The nanobody covers a surface made of a strand near the target's C terminus, part of a second strand and several surrounding loops, some rich in acidic residues. The target is a ricin B lectin domain-containing protein from Mucorales, and the sequence shown may be a single domain of it.

Target: MSSGFPENTYFYIKTSTGQNVVDVHQGSIDKTGEDSDNQLWRFENGFLINKKSDLVLDIEGGDLKVEKKILQYDRKHTRAHNQRWGYRDGFVYIRADPRIVLDIKGEDEDEGTKVITFKRKLEDNADQQWIIEPVE

Starting nanobody: QVQLQESGGGLVQAGGSLRLSCAASGTISGIVASGWYRQAPGKQREWVAGITIGGSTKYADFVKGRFTISRDNAKNTVFLQMNSLKPEDTAVYYCNRRRAISRRGSDPWGKGTQVTVSS

Here is the predicted structure of the unmutated complex.
């Protein structure tokens, strides 16, 4: 089953404008910096694993609901539905419910703006469109 | 692959308007967004505006309210309407297309179109 993410490589998860990337610090977007390991992810068996921390991208609270904070957390070996992701048509989506996607909270793409879950939108979706940029 | 051609630049007085076009040819599958960028002599290329495949738009603060990005899918063309131009807008304007999965440096760019705003 294809996840839509590149395999066997680290990548940035970039905003649609290309200006910012998902960063582990407080579940936010930030510009790329000299020490980018916090901003690099690899995909394995549904998990998005951070290069620096080895923690996985996680929906706070374990529930598959909208407007939940995104954070990094220990990989779960069971009941990991809030830690399993796919990529399709520019959306980073929850595999268990593909109508829930990563979203930039608010209209501005300032550094430090939080990443949340939100209902997938067919229009007005610039804040839900992500570019995957492999490093190698 | 995709080839891009910008047009519509030129010399204009401050307060004037120009409309830039960016025509694409070739394969366009996998595009999630298109964008306009500009580069003045001695400066780094900076993002100006973007439009997603779903039609959602975003603008840099320095052009907000003055520039409008749009597209015509039938003609595979993206536009930048530039109003209330200032001398600080003088630059070569470039367009690109951003693919969903894109290695650094692999996005197609046009050759650019010069915009010169005189005082």
């Amino acid at each position: 089953m294809s996840s839509g993410f590149p395999e066997n490589t680290y990548f940035y998860i970039k905003t649609s404008t290309g200006q910012n990337v998902v960063d582990v610090h407080q579940g936010s977007i930030d510009k790329t910096g000299e020490d980018s390991d916090n901003q690099l992810w690899r995909f394995e068996n549904g998990f998005l694993i951070n290069k620096k921390s080895d923690l996985v991208l996680d929906i706070e609270g374990g529930d598959l609901k909208v407007e939940k904070k995104i954070l990094q957390y220990d990989r779960k070996h069971t009941r990991a539905h809030n830690q399993r992701w796919g990529y399709r048509d520019g959306f980073v989506y929850i595999r268990a419910d593909p109508r829930i996607v990563l979203d930039i909270k608010g209209e501005d793409e300032d550094e430090g703006t939080k990443v949340i879950t939100f209902k997938r939108k067919l229009e007005d979706n610039a804040d839900q469109q992500w570019i995957i940029e492999p490093v190698e | 692959q995709v080839q891009l051609q910008e047009s519509g630049g030129g010399l204009v007085q401050a307060g004037g308007s120009l409309r830039l076009s960016c025509a694409a040819s070739g394969t366009i599958s996998g595009i999630v967004a298109s964008g306009w960028y500009r580069q003045a002599p001695g400066k780094q290329r900076e993002w100006v505006a973007g439009i997603t495949i779903g039609g959602s738009t975003k603008y840099a603060d320095f052009v907000k309210g003055r520039f409008t990005i749009s597209r015509d899918n039938a003609k595979n063309t993206v536009f930048l309407q530039m109003n209330s131009l200032k001398p600080e807008d003088t630059a070569v304007y470039y367009c690109n297309r951003r693919r969903a999965i894109s290695r650094r440096g692999s996005d197609p760019w046009g050759k650019g179109t010069q915009v010169t705003v005189s005082s």

All structures and outcomes here come from computational prediction, not from experiment. Residues are numbered sequentially along each chain, not by an antibody scheme. Each candidate makes one replacement in the parent, the best design up to that point.

## Candidate 1: S102P

S102P, in CDR3, comes out far behind in the prediction. The parent's Ser102 forms a backbone-to-backbone hydrogen bond with target Ile132, whereas the candidate has no reliable pose. Proline lacks an amide hydrogen and restricts the backbone, which may disrupt pairing with this strand.

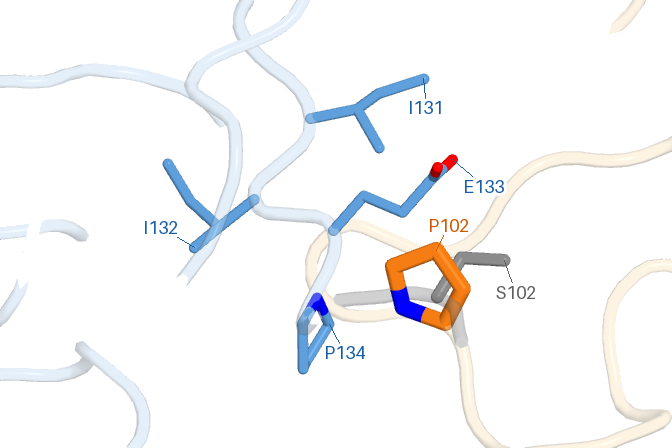
S102P beside target Ile131, Ile132, Glu133 and Pro134, with the old side chain gray, the new one orange and target residues blue. The close-ups each come from a single predicted structure, whose polar contacts are dashed; the discussion ignores those that don't recur across predictions.

## Candidate 2: R98Y

The CDR3 replacement R98Y falls behind the parent. Arg98 rests against target Ile131, close to the like charge of target Lys14. Tyrosine removes that charge, keeps Ile131 and adds contact with target Gly18, but binder Thr52 loses its hydrogen bond to target Asn125. The ring may shift the binder enough to outweigh any local benefit.

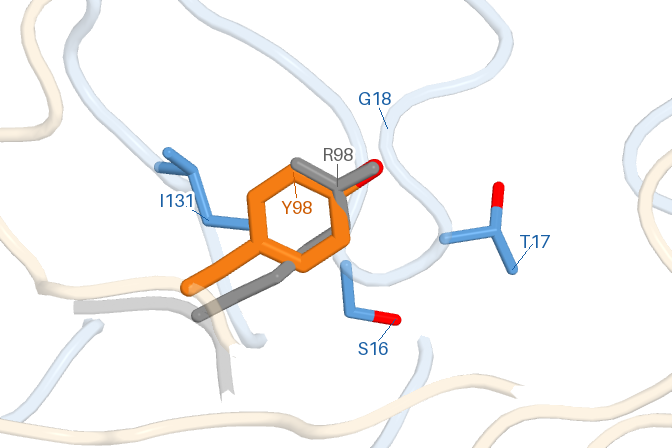
R98Y with target Ser16, Thr17, Gly18 and Ile131.

## Candidate 3: I101A

With I101A, also in CDR3, the design trails by a wide margin. Ile101 lies against target Pro6 and Pro134, and the alanine variant cannot be placed with confidence. A methyl group is probably too small to cover this nonpolar patch.

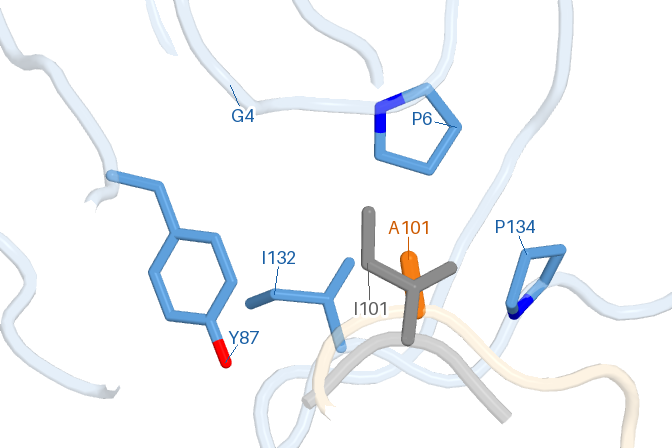
I101A with target Pro6, Tyr87, Ile132 and Pro134.

## Candidate 4: A100P

A100P finishes far behind. Ala100 in CDR3 touches target Tyr87, and its backbone hydrogen-bonds to both Tyr87 and the backbone of target Ile132. No dependable complex emerges with proline, whose ring is likely incompatible with this bonding arrangement.

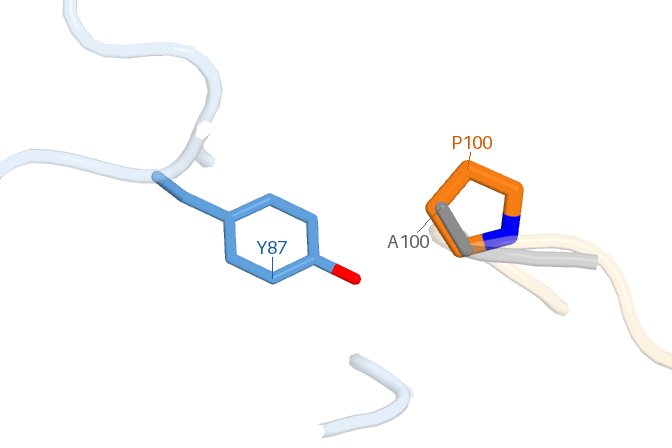
A100P next to target Tyr87.

## Candidate 5: V32L

V32L, in CDR1, comes out ahead and becomes the parent. Val32 contacts target Ile131, while the longer leucine reaches target Gly90 and Gln129. Binder Arg98 gains a hydrogen bond to the backbone of target Thr17. In CDR2, Thr52 loses its bond to target Asn125 and its contact with Gln129, and Ser56 stops packing against Asn125. The advantage may reflect this wider resettling as much as leucine's own contacts.

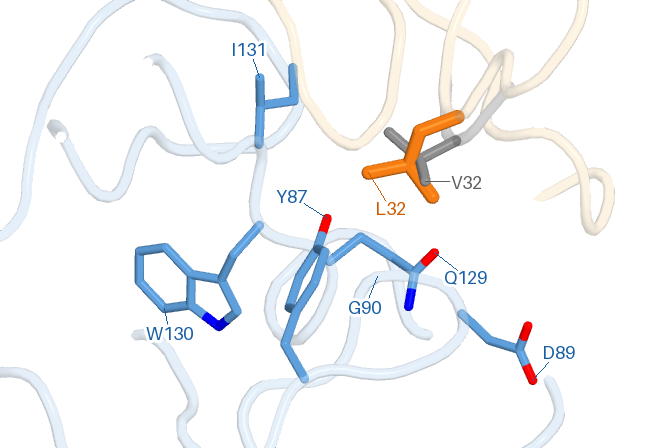
V32L with target Tyr87, Gly90, Gln129 and Ile131.

## Candidate 6: S102I

S102I lands far behind the new parent. The prediction yields no credible pose to show whether serine's backbone bond to target Ile132 survives. Isoleucine ordinarily suits strands and retains an amide hydrogen, so backbone bonding ability alone seems insufficient here.

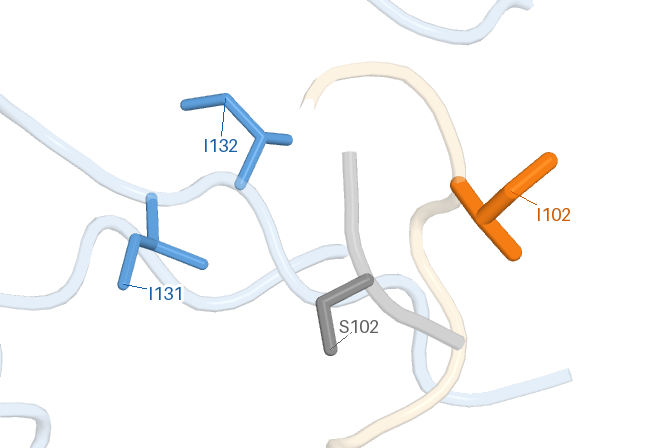
S102I, laid onto the earlier design's pose, with target Ile131 and Ile132.

## Candidate 7: R98K

R98K comes out level with the parent and is not kept. Arg98 now hydrogen-bonds to the backbone of target Ser16 and Thr17 and lies against Thr17 and Ile131. Lysine retains only Ile131, and the binder's framework Tyr37 also loses its bond to the Thr17 backbone. These bonds appear dispensable, and a flexible, positively charged side chain may be enough.

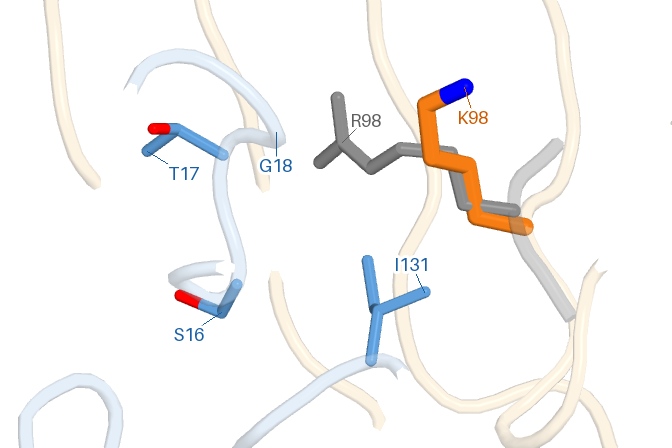
R98K with target Ser16, Thr17, Gly18 and Ile131.

## Candidate 8: A33S

A33S, in CDR1, drops far behind. Ala33 only grazes target Ser16, yet the serine variant has no trustworthy pose. So faint a contact does not explain the loss.

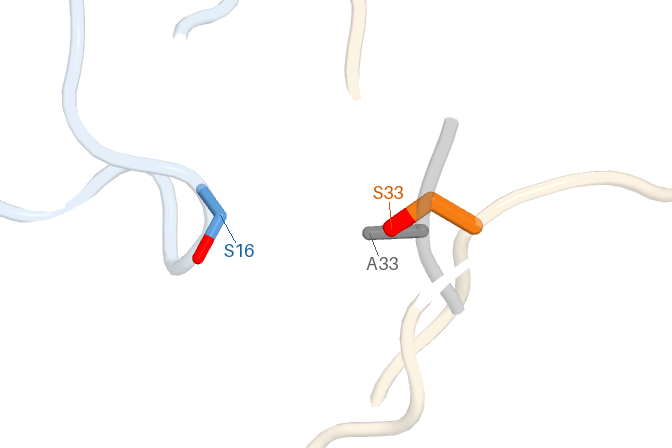
A33S, laid onto the earlier design's pose, near target Ser16.

## Candidate 9: S56D

The prediction puts S56D, in CDR2, far behind. Ser56 sits against target Asp124 and Ala126 and hydrogen-bonds to the backbone of Asn125 and Ala126. With aspartate, the binder's position is uncertain. A larger, negatively charged side chain probably fits poorly against this acidic loop.

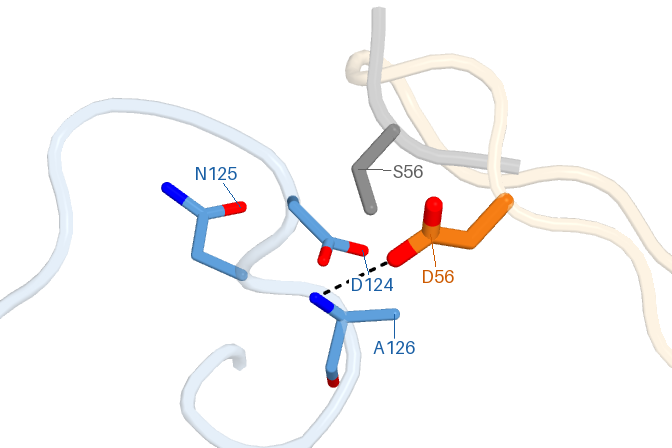
S56D with target Asp124, Asn125 and Ala126.

## Candidate 10: S102G

S102G also ends far behind. Gly102 keeps the backbone bond that serine makes with target Ile132, so the contacts do not account for the result. Glycine's flexibility may make the paired conformation more costly to hold.

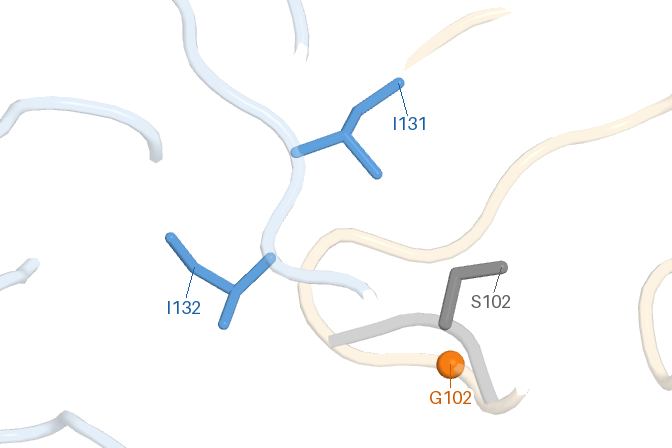
S102G with target Ile131 and Ile132.

## Candidate 11: R103G

R103G leaves the design far behind its parent. Arg103 in CDR3 hydrogen-bonds to the backbone of Glu136, the target's last residue, and the glycine variant gives no reliable complex. Loss of that bond, loss of charge near acidic residues and a looser loop could each contribute.

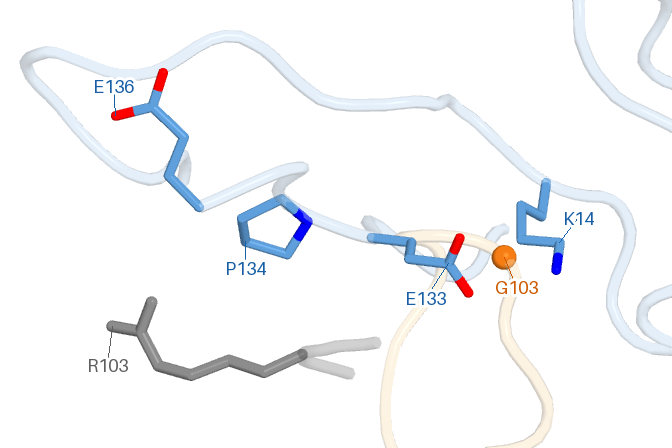
R103G, laid onto the earlier design's pose, with target Lys14, Glu133, Pro134 and Glu136.

## Candidate 12: S56G

S56G moves ahead in the prediction and is carried forward alongside V32L. Glycine gives up serine's hydrogen bonds and only brushes target Asp124, Asn125 and Ala126. Binder Thr52 regains contact with target Gln129, while binder Tyr37 and Arg98 lose their bonds to the target's Thr17 backbone. Removing the side chain may let CDR2 settle more comfortably against the loop, despite the lost bonds.

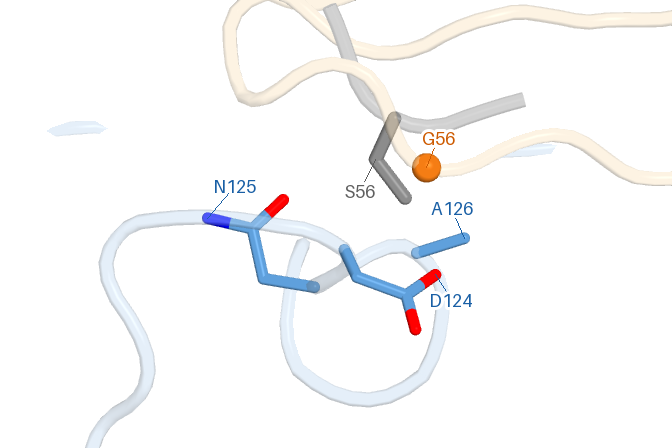
S56G with target Asp124, Asn125 and Ala126.

## Candidate 13: G55R

G55R, in CDR2, comes out ahead, making a parent with V32L, G55R and S56G. Gly55 has no consistent target contact, and arginine makes only a glancing one with Asp124. Binder Lys58 loses its salt bridge to target Glu109, and binder Arg98 loses its bond to target Ser16 and its contact with Thr17. The contacts do not explain the gain, though longer-range attraction to the acidic loop is plausible.

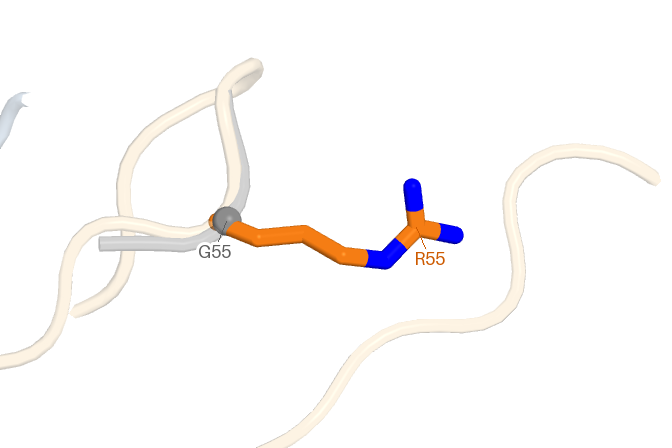
G55R, with no target residue close enough to be drawn.

## Candidate 14: G56S

Restoring serine with G56S puts the design far behind. Where glycine scarcely meets the target, serine again lies against Asp124 and Ala126 and bonds to the Asn125 and Ala126 backbone. However, binder Gly54 loses its backbone bond with target Asp124, and binder Lys58 loses its bond to the backbone of target Glu107. A side chain at position 56 appears to gain local contacts at its neighbours' expense.

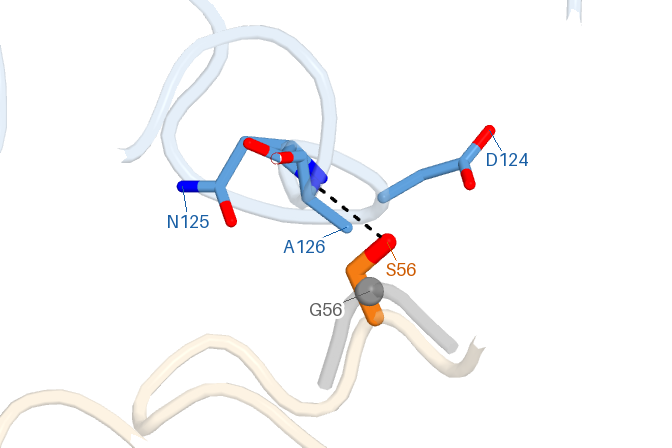
G56S with target Asp124, Asn125 and Ala126.

## Candidate 15: G54N

G54N, in CDR2, ranks behind the parent. Asparagine preserves glycine's backbone bond with target Asp124 and adds contact with Asn125, and binder Lys58 recovers its salt bridge to target Glu109. These additions do not explain a decline. The loop may prefer a backbone shape that glycine adopts most easily.

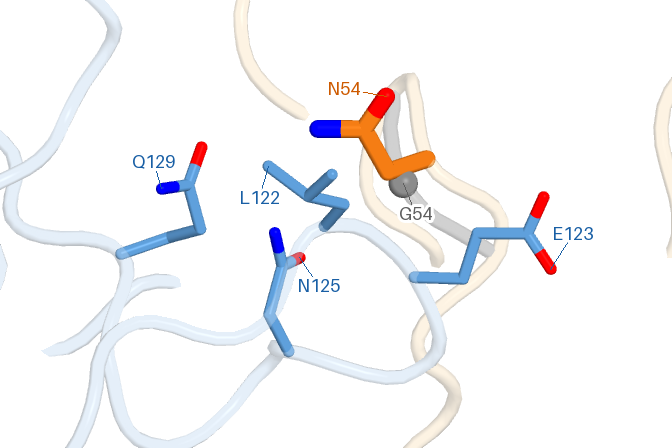
G54N with target Leu122, Glu123, Asn125 and Gln129.

## Candidate 16: L32V

The reversal L32V makes no appreciable difference, and leucine stays. Leu32 touches target Gly90 and Gln129, whereas valine touches only Gly90. Leucine's earlier advantage therefore seems to depend on context, fading once CDR2 carries Arg55 and Gly56.

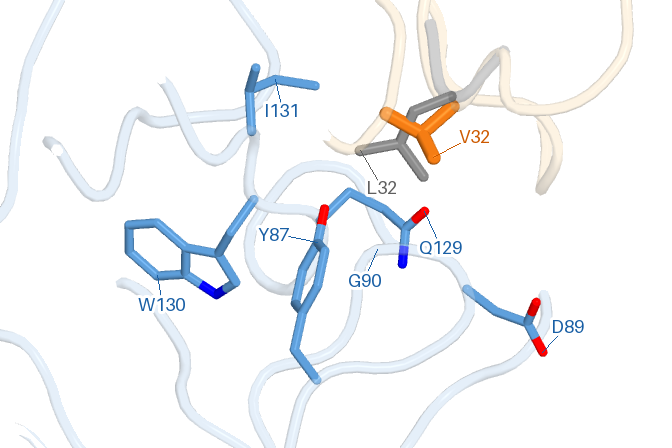
L32V with target Tyr87, Gly90, Gln129 and Ile131.

## Candidate 17: G54S

G54S comes out behind. Serine retains the backbone bond with target Asp124 and adds a hydrogen bond to Asn125. Binder Lys58 gains the salt bridge to target Glu109 but loses its bond to the Glu107 backbone. As with asparagine, an extra contact with Asn125 apparently fails to compensate for losing glycine's conformational freedom.

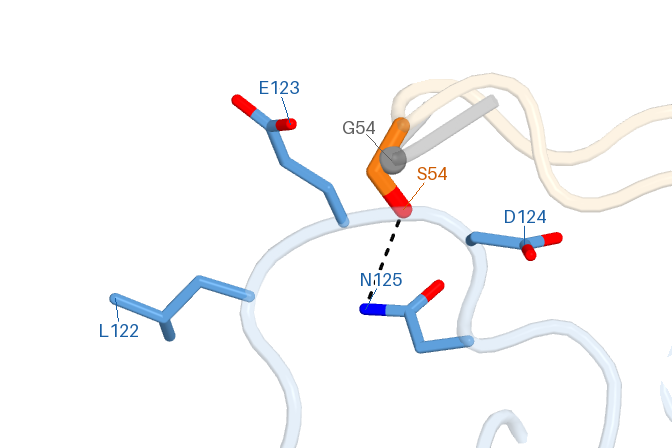
G54S with target Leu122, Glu123, Asp124 and Asn125.

## Candidate 18: S102W

S102W trails the parent. Tryptophan keeps serine's backbone bond with target Ile132 and spreads over Ile131 and Glu133, while binder Arg104 also gains contact with Glu133. The contacts leave the loss unexplained, although serine may simply support the CDR3 conformation better than any alternative tried.

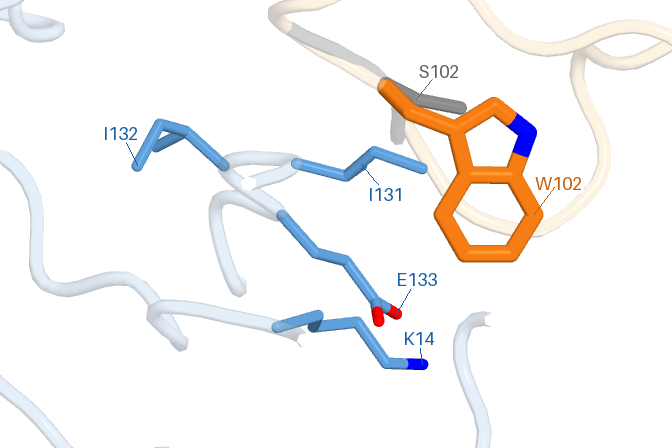
S102W with target Lys14, Ile131, Ile132 and Glu133.

## Best design and target preferences

The best design combines V32L, G55R and S56G. It comes out far ahead of the starting nanobody, and its interface is predicted with confidence.

Final nanobody: QVQLQESGGGLVQAGGSLRLSCAASGTISGILASGWYRQAPGKQREWVAGITIGRGTKYADFVKGRFTISRDNAKNTVFLQMNSLKPEDTAVYYCNRRRAISRRGSDPWGKGTQVTVSS

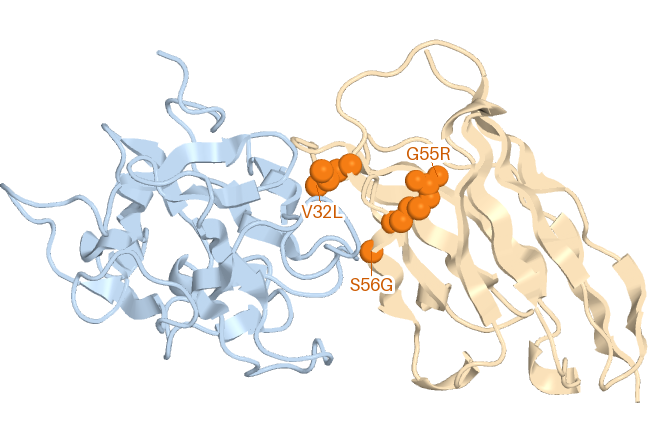
The final complex, with the target pale blue, the binder pale orange and the side chains that differ from the start as orange spheres.

The predictions favor a CDR3 that pairs with the target's C-terminal strand. Binder Ala100 and Ser102 bond to the Ile132 backbone, and Ala100 also engages target Tyr87. Between them, a sizeable hydrophobic side chain, Ile101, covers target Pro6, Tyr87 and Pro134. Serine is preferred at position 102, arginine over glycine at 103, and arginine or lysine over tyrosine at 98, against target Ile131.

Along the target loop from Asp124 to Gln129, the predictions favor glycine at binder positions 54 and 56, with arginine between them. In the final model, Gly54 bonds to Asp124, Thr52 bonds to Asn125, and Lys58 forms a salt bridge with Asp127 and bonds to the Glu107 backbone. The binder's framework Trp47 rests on target Thr17 and Gln19, although positions 47, 52 and 58 remain untested. In CDR1, either leucine or valine serves at position 32 in this background, and alanine is preferred to serine at 33.

The changes to avoid are proline at 100 or 102, a shortened side chain at 101, aspartate or serine at 56, and asparagine or serine at 54. Against this surface, added contacts alone are a poor guide to predicted binding.